The target is the plasmid replication protein C C-terminal domain-containing protein from Palleronia caenipelagi.

Target sequence: MAGEVPHSFTPERMMRLASLEMRALIAIETAGADRLGPVDFYNAAVHMRSHLGISTHAWTEALDVMGPDSSWLAVFLLDANRDHPETPVRNPGGALRAMTRRSAEGRLNLLGSLIRLARRREAEARVEPCP

Starting minibinder sequence: QRRREIAREYRRRAFRLLARFARLLKKRIRRALRRDDDDDDDDDDDDDDDDRNIKRLKKKYRAVIKFLRENFPEEYRRYRRRRRDRDDDDDDDQ

Predicted starting complex, target first:
């Protein structure tokens, strides 16, 4: 599916959208490298899904159904939305499996979710940029 | 006001995640360095991979520690003190 991040979401923009935890993990994966690449996001997501308690089975199923690019993006998004004020993610493993099922049915819209996250980050920045 | 509290909460969560990650990496490094015996030292001959894994694990561990020192300096100082290393701080494993 459309698991790849569009060109308008540069790696630097993606870093600004990430949770602080994910941003730290990505920075650690790139330690010593000159530039961010998709592999750094993938490796960070592997650790994040384990940290969130997502089973290896759920992760492997996501990889099988939607591929590595969509799978890390799915974890990236569910982590960034864990504490969404209206729709928090209480069961990350269940959330990933539901996303995997929607992907198998052709109903998963990761780009739309990424755009909504970007809008939320912009709204958060307008209210009170951290001084 | 609530935005500041939320930012503080995320900061604490990030520190806890990274501290746990550092402990995991140190444990994996220690296990890889102890390929001797213990009682169940069967016939594992995969130690060549362990040497490359140790270097990679140490590099990642140093990156986590560096990130903690630079971004969480007070929490890192407290973390180091709680690991009771009053004097082993100078060990570099050189």
């Amino acid at each position: 599916m459309a698991g790849e991040v569009p060109h308008s979401f540069t790696p630097e923009r993606m870093m600004r959208l990430a949770s602080l935890e994910m941003r730290a993990l990505i920075a650690i994966e790139t330690a010593g490298a000159d530039r961010l690449g998709p592999v750094d996001f993938y490796n960070a997501a592997v650790h994040m899904r384990s940290h969130l308690g997502i089973s290896t089975h759920a992760w492997t199923e996501a990889l099988d159904v939607m591929g590595p690019d969509s799978s890390w993006l799915a974890v990236f998004l569910l982590d960034a939305n864990r504490d969404h004020p209206e729709t928090p993610v209480r069961n990350p493993g269940g959330a990933l499996r539901a996303m995997t099922r929607r992907s198998a049915e052709g109903r998963l819209n990761l780009l739309g979710s990424l755009i909504r996250l970007a809008r939320r980050r912009e709204a958060e920045a307008r209210v009170e940029p951290c001084p | 006001q609530r935005r500041r509290e939320i930012a503080r909460e995320y900061r604490r969560r990030a520190f806890r995640l990274l501290a746990r990650f550092a402990r995991l990496l140190k444990k994996r490094i220690r296990r890889a360095l102890r390929r001797d015996d213990d009682d169940d030292d069967d016939d594992d001959d995969d130690d060549d991979d362990d040497d490359r894994n140790i270097k990679r694990l140490k590099k990642k561990y140093r990156a986590v520690i560096k990130f903690l020192r630079e971004n969480f300096p007070e929490e890192y100082r407290r973390y180091r003190r709680r690991r009771r290393d009053r004097d082993d701080d100078d060990d570099d494993d050189q």

Nothing here was measured: every structure and binding outcome is a computer prediction.

## Mutant 1: Y10W + R13K + L18Q

In the binder's first helix, Y10 lay against the target's D83, R13 formed salt bridges with its E21 and D83, and L18 touched its A24. The mutant showed a large loss in predicted affinity and could not be placed reliably. A bulkier ring, a shorter cation or a polar replacement for leucine could each have been responsible.

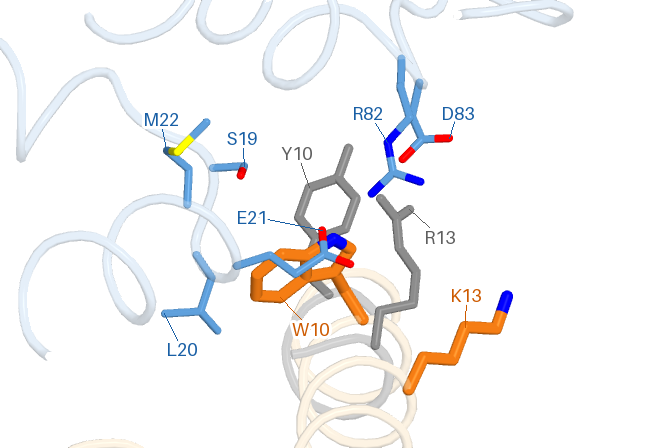
Y10W and R13K laid onto the baseline pose near target E21, R82 and D83, with old side chains gray, new ones orange and target residues blue. Only one of the repeated predictions is pictured each time, with dashes for its possible hydrogen bonds; the description keeps to bonds found in a majority of the models.

## Mutant 2: D42A + V64A

The binder's D42 sat in a loop without lasting target contact, while V64, in the second helix, rested on the target's I28. With both alanines in place, the binder was predicted to bind better, and this became the baseline.

A64 still touched I28. Binder F21 now reached I28 too, and L18 met the target's L25, although some other contacts lapsed. The smaller residue may have let the helices settle differently, but D42A could also have contributed.

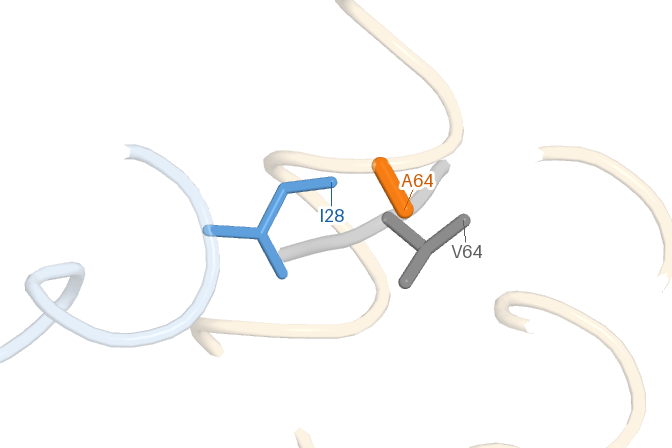
V64A beside target I28.

## Mutant 3: Y10F + A14L

Binder Y10 contacted the target's D83, and A14, one turn along, touched its E21. When these substitutions entered the baseline, predicted binding declined sharply, leaving no dependable pose. Phenylalanine lacks the hydroxyl that could hydrogen-bond to an aspartate, and leucine needs more room than alanine, but this mutant could not separate those effects.

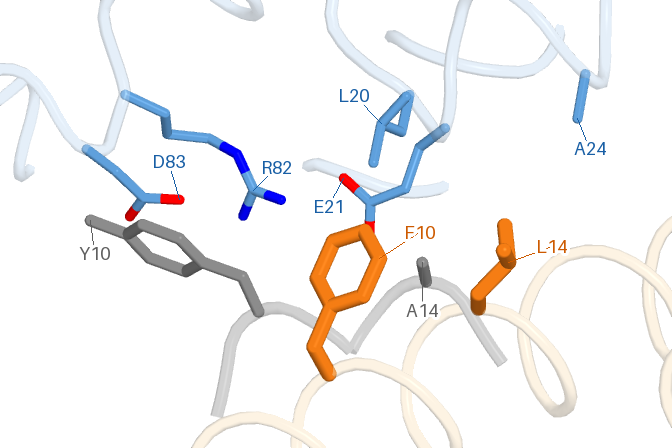
Y10F and A14L near target L20, E21 and D83.

## Mutant 4: Y10E + K60N

Binder Y10 leaned on the target's D83, while K60, in the second helix, lay along its I28 and formed a salt bridge with its E29. Compared with the baseline, the pair produced looser predicted binding.

E10 put a negative charge near D83, and N60 kept the I28 contact but lost E29. Both changes plausibly suited these acidic target residues poorly.

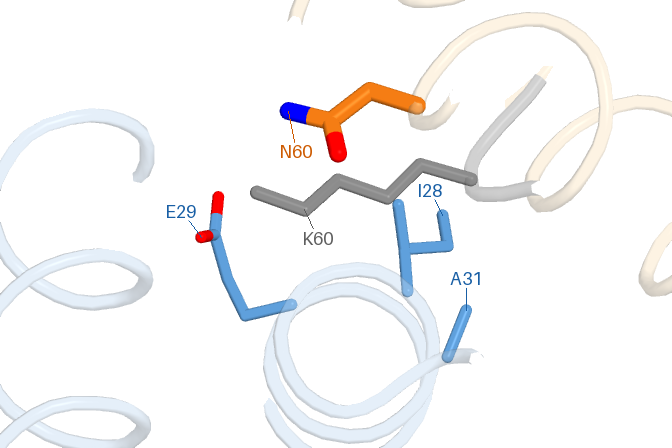
K60N beside target I28, E29 and A31.

## Mutant 5: R13D + F67L

Binder R13 bridged the target's E21 and D83, despite sitting close to its positive R82, and F67 touched its A24. The result was a large loss in computed affinity, with no trustworthy pose. Reversing a charge between two carboxylates was the likelier cause, though F67L was not tested alone.

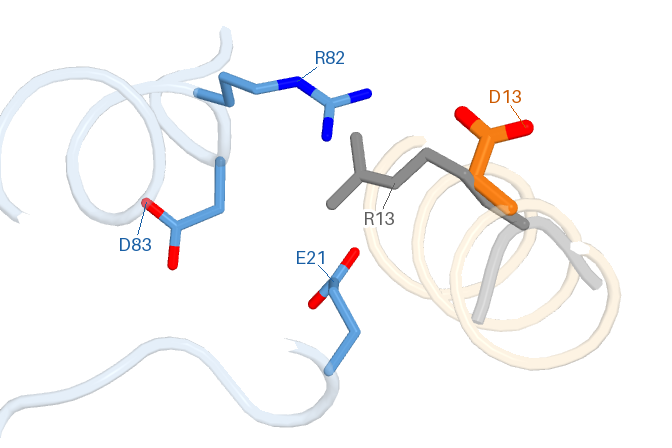
R13D among target E21, R82 and D83.

## Mutant 6: R20A + K60R

Binder R20 only grazed the target's H51, whereas K60 contacted its I28 and paired with its E29. With these substitutions, the binder was expected to bind much worse, and its placement was uncertain. Arginine preserved the charge at position 60, so its different shape or the removal of R20 may have mattered.

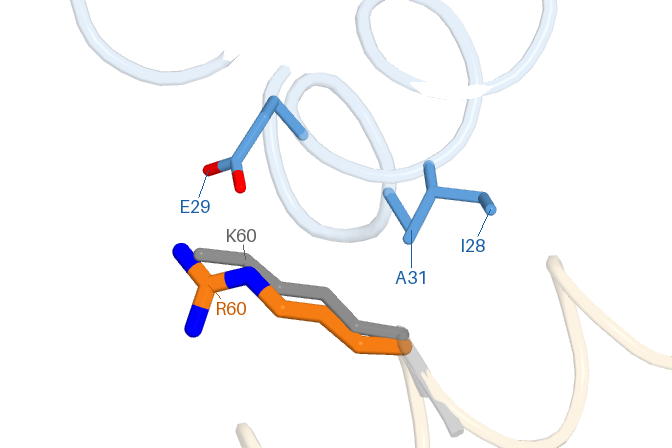
K60R near target I28, E29 and A31.

## Mutant 7: Y10L + L17K

Binder Y10 touched the target's D83, and L17 nestled among its E21, L25 and H51. Once both were replaced, modelled binding declined.

The pose shifted, L10 and K17 made only glancing contacts, and binder R13 lost its salt bridge to E21. Lysine might seem a good partner for that glutamate, but the site probably favored leucine's hydrophobic packing against L25.

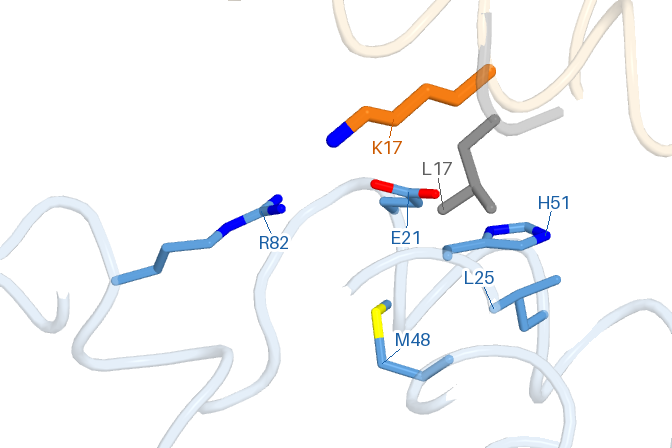
L17K near target E21, L25 and H51.

## Mutant 8: Y10H + A14V + L17Q

Along the binder's first helix, Y10 met the target's D83, A14 its E21, and L17 its E21, L25 and H51. Relative to the baseline, these substitutions gave looser predicted binding.

V14 kept its contact, but H10 and Q17 merely brushed the target, and binder R13 lost its salt bridges. Again a polar residue at 17 had let go of L25, suggesting that packing there helped hold the neighboring charges in register.

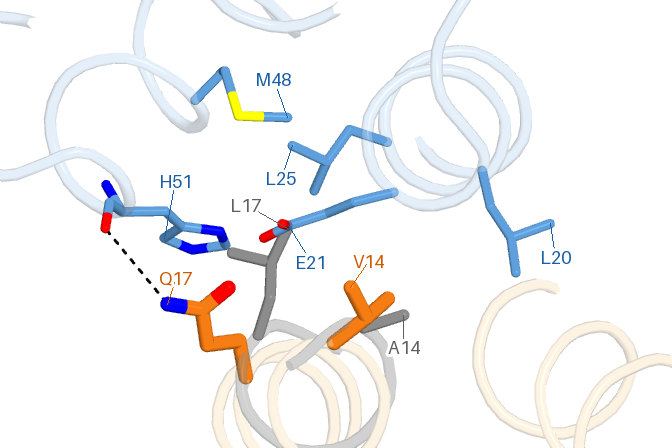
L17Q and A14V near target E21, L25 and H51.

## Mutant 9: A14L + D50L + D91L

Binder A14 touched the target's E21, while D50 in the second helix and D91 in a loop had no persistent target contacts. The mutant gained predicted affinity and became the baseline.

L14 still lay against E21, perhaps covering more of its aliphatic stem, and the other leucines stayed off the target. Removing negative charges may also have helped, so no single substitution earned the credit. Since A14L was acceptable here, Y10F became the stronger suspect in mutant 3.

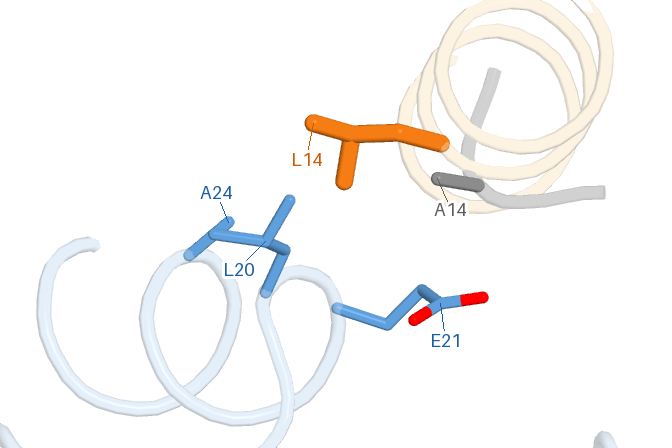
A14L beside target L20, E21 and A24.

## Mutant 10: R2A + R3I + Y10I

Binder R2 and R3, at the start of the first helix, made no regular target contact, while Y10 rested on the target's D83. With all three replaced, the binder was predicted to bind far worse, without a credible pose. Losing the tyrosine fitted the earlier results, although losing the arginines could also have counted.

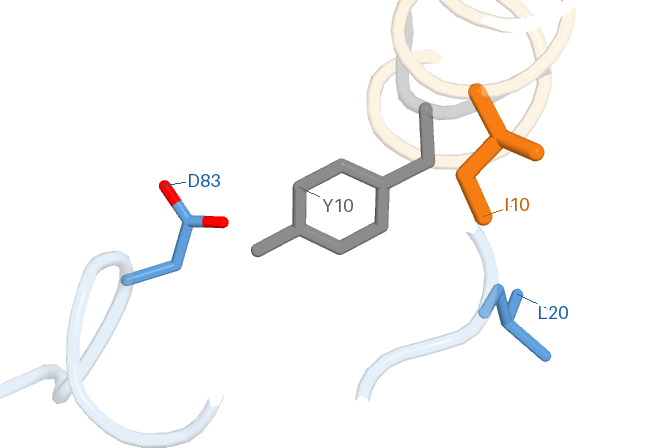
Y10I laid onto the baseline pose near target L20 and D83.

## Mutant 11: L14Y + L17K

Binder L14 and L17 both contacted the target's E21, and L17 also reached its L25 and H51. When this pair was introduced, computed binding fell steeply and no reliable pose emerged. Lysine presumably disrupted the hydrophobic fit at 17, and tyrosine may have crowded position 14.

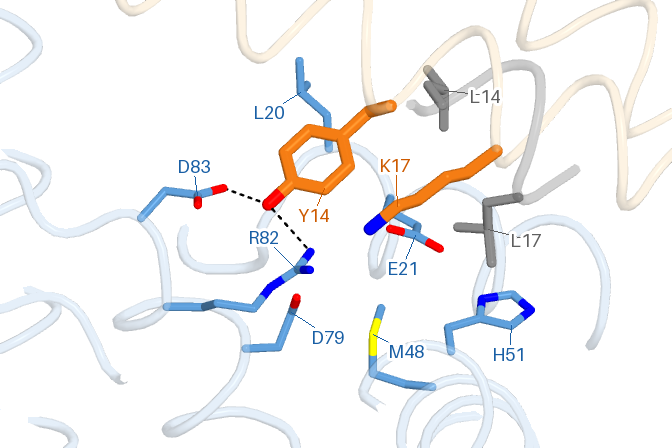
L14Y and L17K near target L20, E21, M48 and H51.

## Mutant 12: F21V + N53A

Binder F21 spanned the target's L25, I28 and H47, while N53, in the second helix, had no stable target contact. Against the baseline, the pair produced much looser predicted binding and an unresolved pose. Valine would fill less of that patch, but an indirect effect of N53A was also possible.

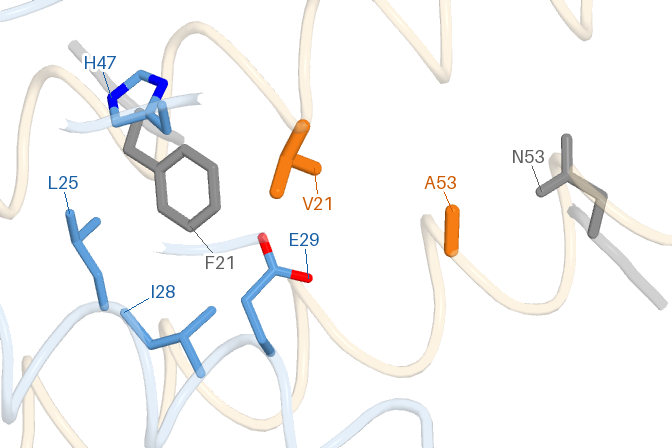
F21V and N53A laid onto the baseline pose, with target L25, I28 and H47.

## Mutant 13: R2A + A63K

Binder R2 made no steady contact, and A63, in the second helix, skimmed the target's I28 and A31. Predicted affinity dropped greatly, with no convincing placement. The sparse original contacts did not explain so large an effect.

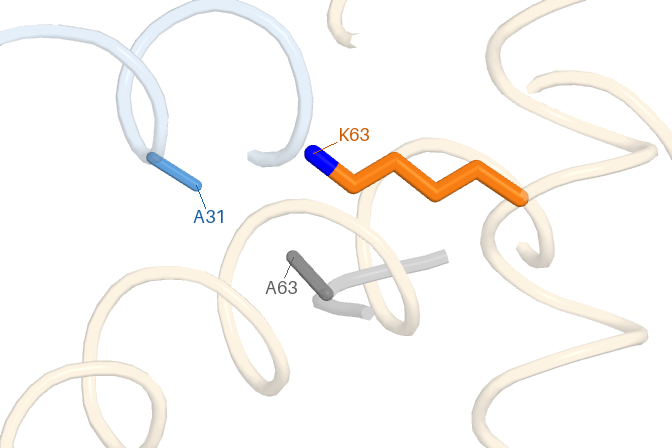
A63K laid onto the baseline pose near target A31.

## Mutant 14: R2A + N53A + A63K

This mutant added N53A to the previous pair; of the three binder residues, only A63 had touched the target, lightly, at I28 and A31. The binder was again expected to bind far worse than the baseline, and its pose remained doubtful. N53A offered no rescue, and the cause stayed unclear.

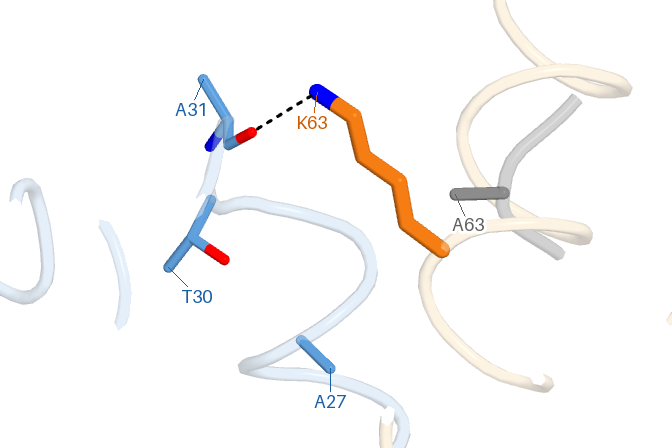
A63K near target A27, T30 and A31.

## Mutant 15: L24I + F67I

Binder L24, in the first helix, brushed the target's H47, and F67, in the second, lay on its A24. When both became isoleucine, predicted binding improved, making this the baseline.

I24 remained marginal, whereas I67 contacted the target's I28 instead of A24. A compact, branched side chain may have fitted better against I28, although the two substitutions were never separated.

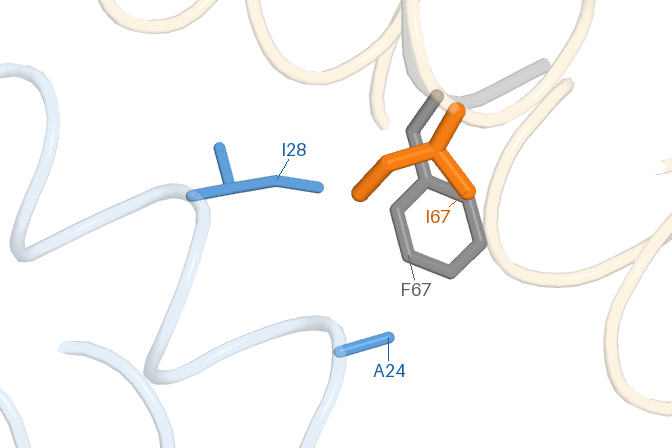
F67I beside target A24 and I28.

## Mutant 16: F21V + K59A

Binder F21 covered the target's L25, I28 and H47, and K59, in the second helix, touched its G32. Together the substitutions produced roughly equivalent predicted binding, and the baseline was kept.

V21 retained I28 and H47 but lost L25, while A59 met the target's A31. The ring was therefore dispensable in this setting, so mutant 12's loss may have depended on N53A or on the earlier baseline.

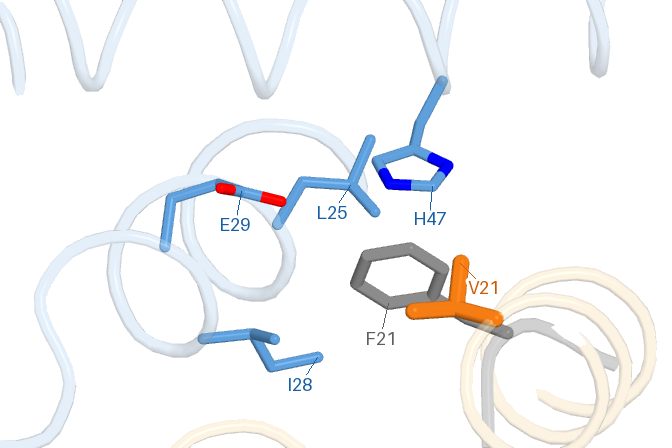
F21V near target L25, I28 and H47.

## Mutant 17: K59A + A63K

Binder K59 touched the target's G32, and A63 now sat against its I28. The mutant showed essentially no change in predicted affinity and was not carried forward.

A59 moved to the target's A31, and K63 lay across I28 and A31, probably using its hydrocarbon stem. Lysine could thus fit here, which cast suspicion on R2A in mutants 13 and 14, though the baseline and accompanying substitutions differed.

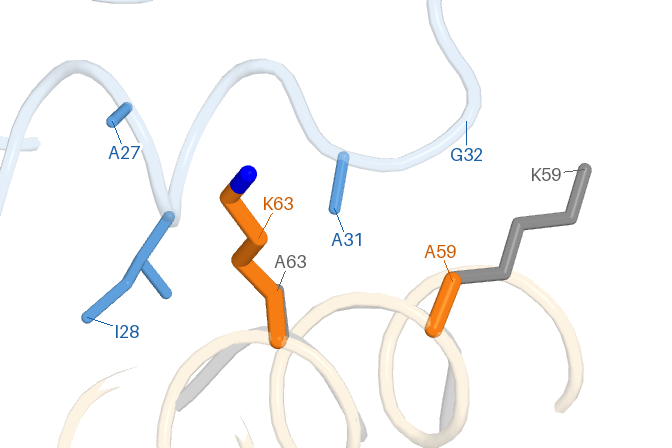
A63K and K59A near target I28, A31 and G32.

## The resulting design

The best design was mutant 15, carrying A14L + L24I + D42A + D50L + V64A + F67I + D91L. It was predicted to bind far better than the starting design, with a confidently modelled interface.

Final sequence: QRRREIAREYRRRLFRLLARFARILKKRIRRALRRDDDDDDADDDDDDDLDRNIKRLKKKYRAAIKILRENFPEEYRRYRRRRRDRDDDDLDDQ

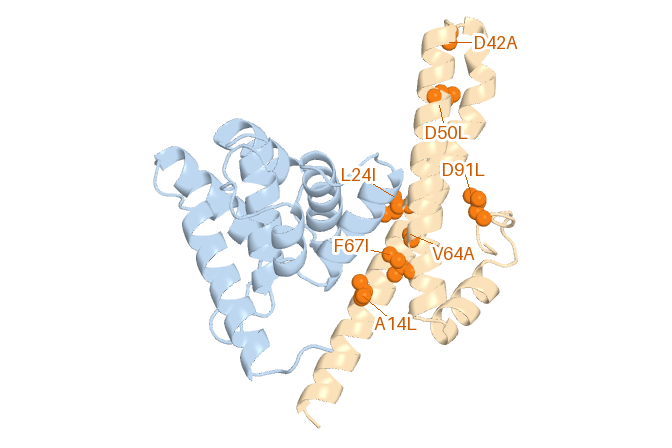
The final complex, with the target pale blue, the binder pale orange and side chains that differ from the start as orange spheres.

## What the predictions favored

The predictions favored hydrophobic packing on the target's helical L25 and I28, flanked by charge pairs. In the binder's first helix, that meant leucine at 17 against L25 and H51, and a nonpolar residue at 21, where phenylalanine was retained and valine was tolerated in one setting. In the second helix, A63, A64 and I67 gathered around I28, suggesting a preference for compact nonpolar side chains at 64 and 67. Positions 59 and 63 appeared more permissive.

On the flanks, the best designs kept binder R13 between the target's E21 and D83, and K60 paired with its E29. They also placed leucine at 14 against E21 and tyrosine at 10 against D83. Every mutant that replaced Y10, R13, L17 or K60 had weaker predicted binding, though each carried other substitutions too.

The predictions argued against acidic residues facing E21 or D83 and polar residues at binder position 17. They also suggested caution in removing binder R2 or N53, whose substitutions appeared only in much weaker predicted binders even though neither steadily touched the target.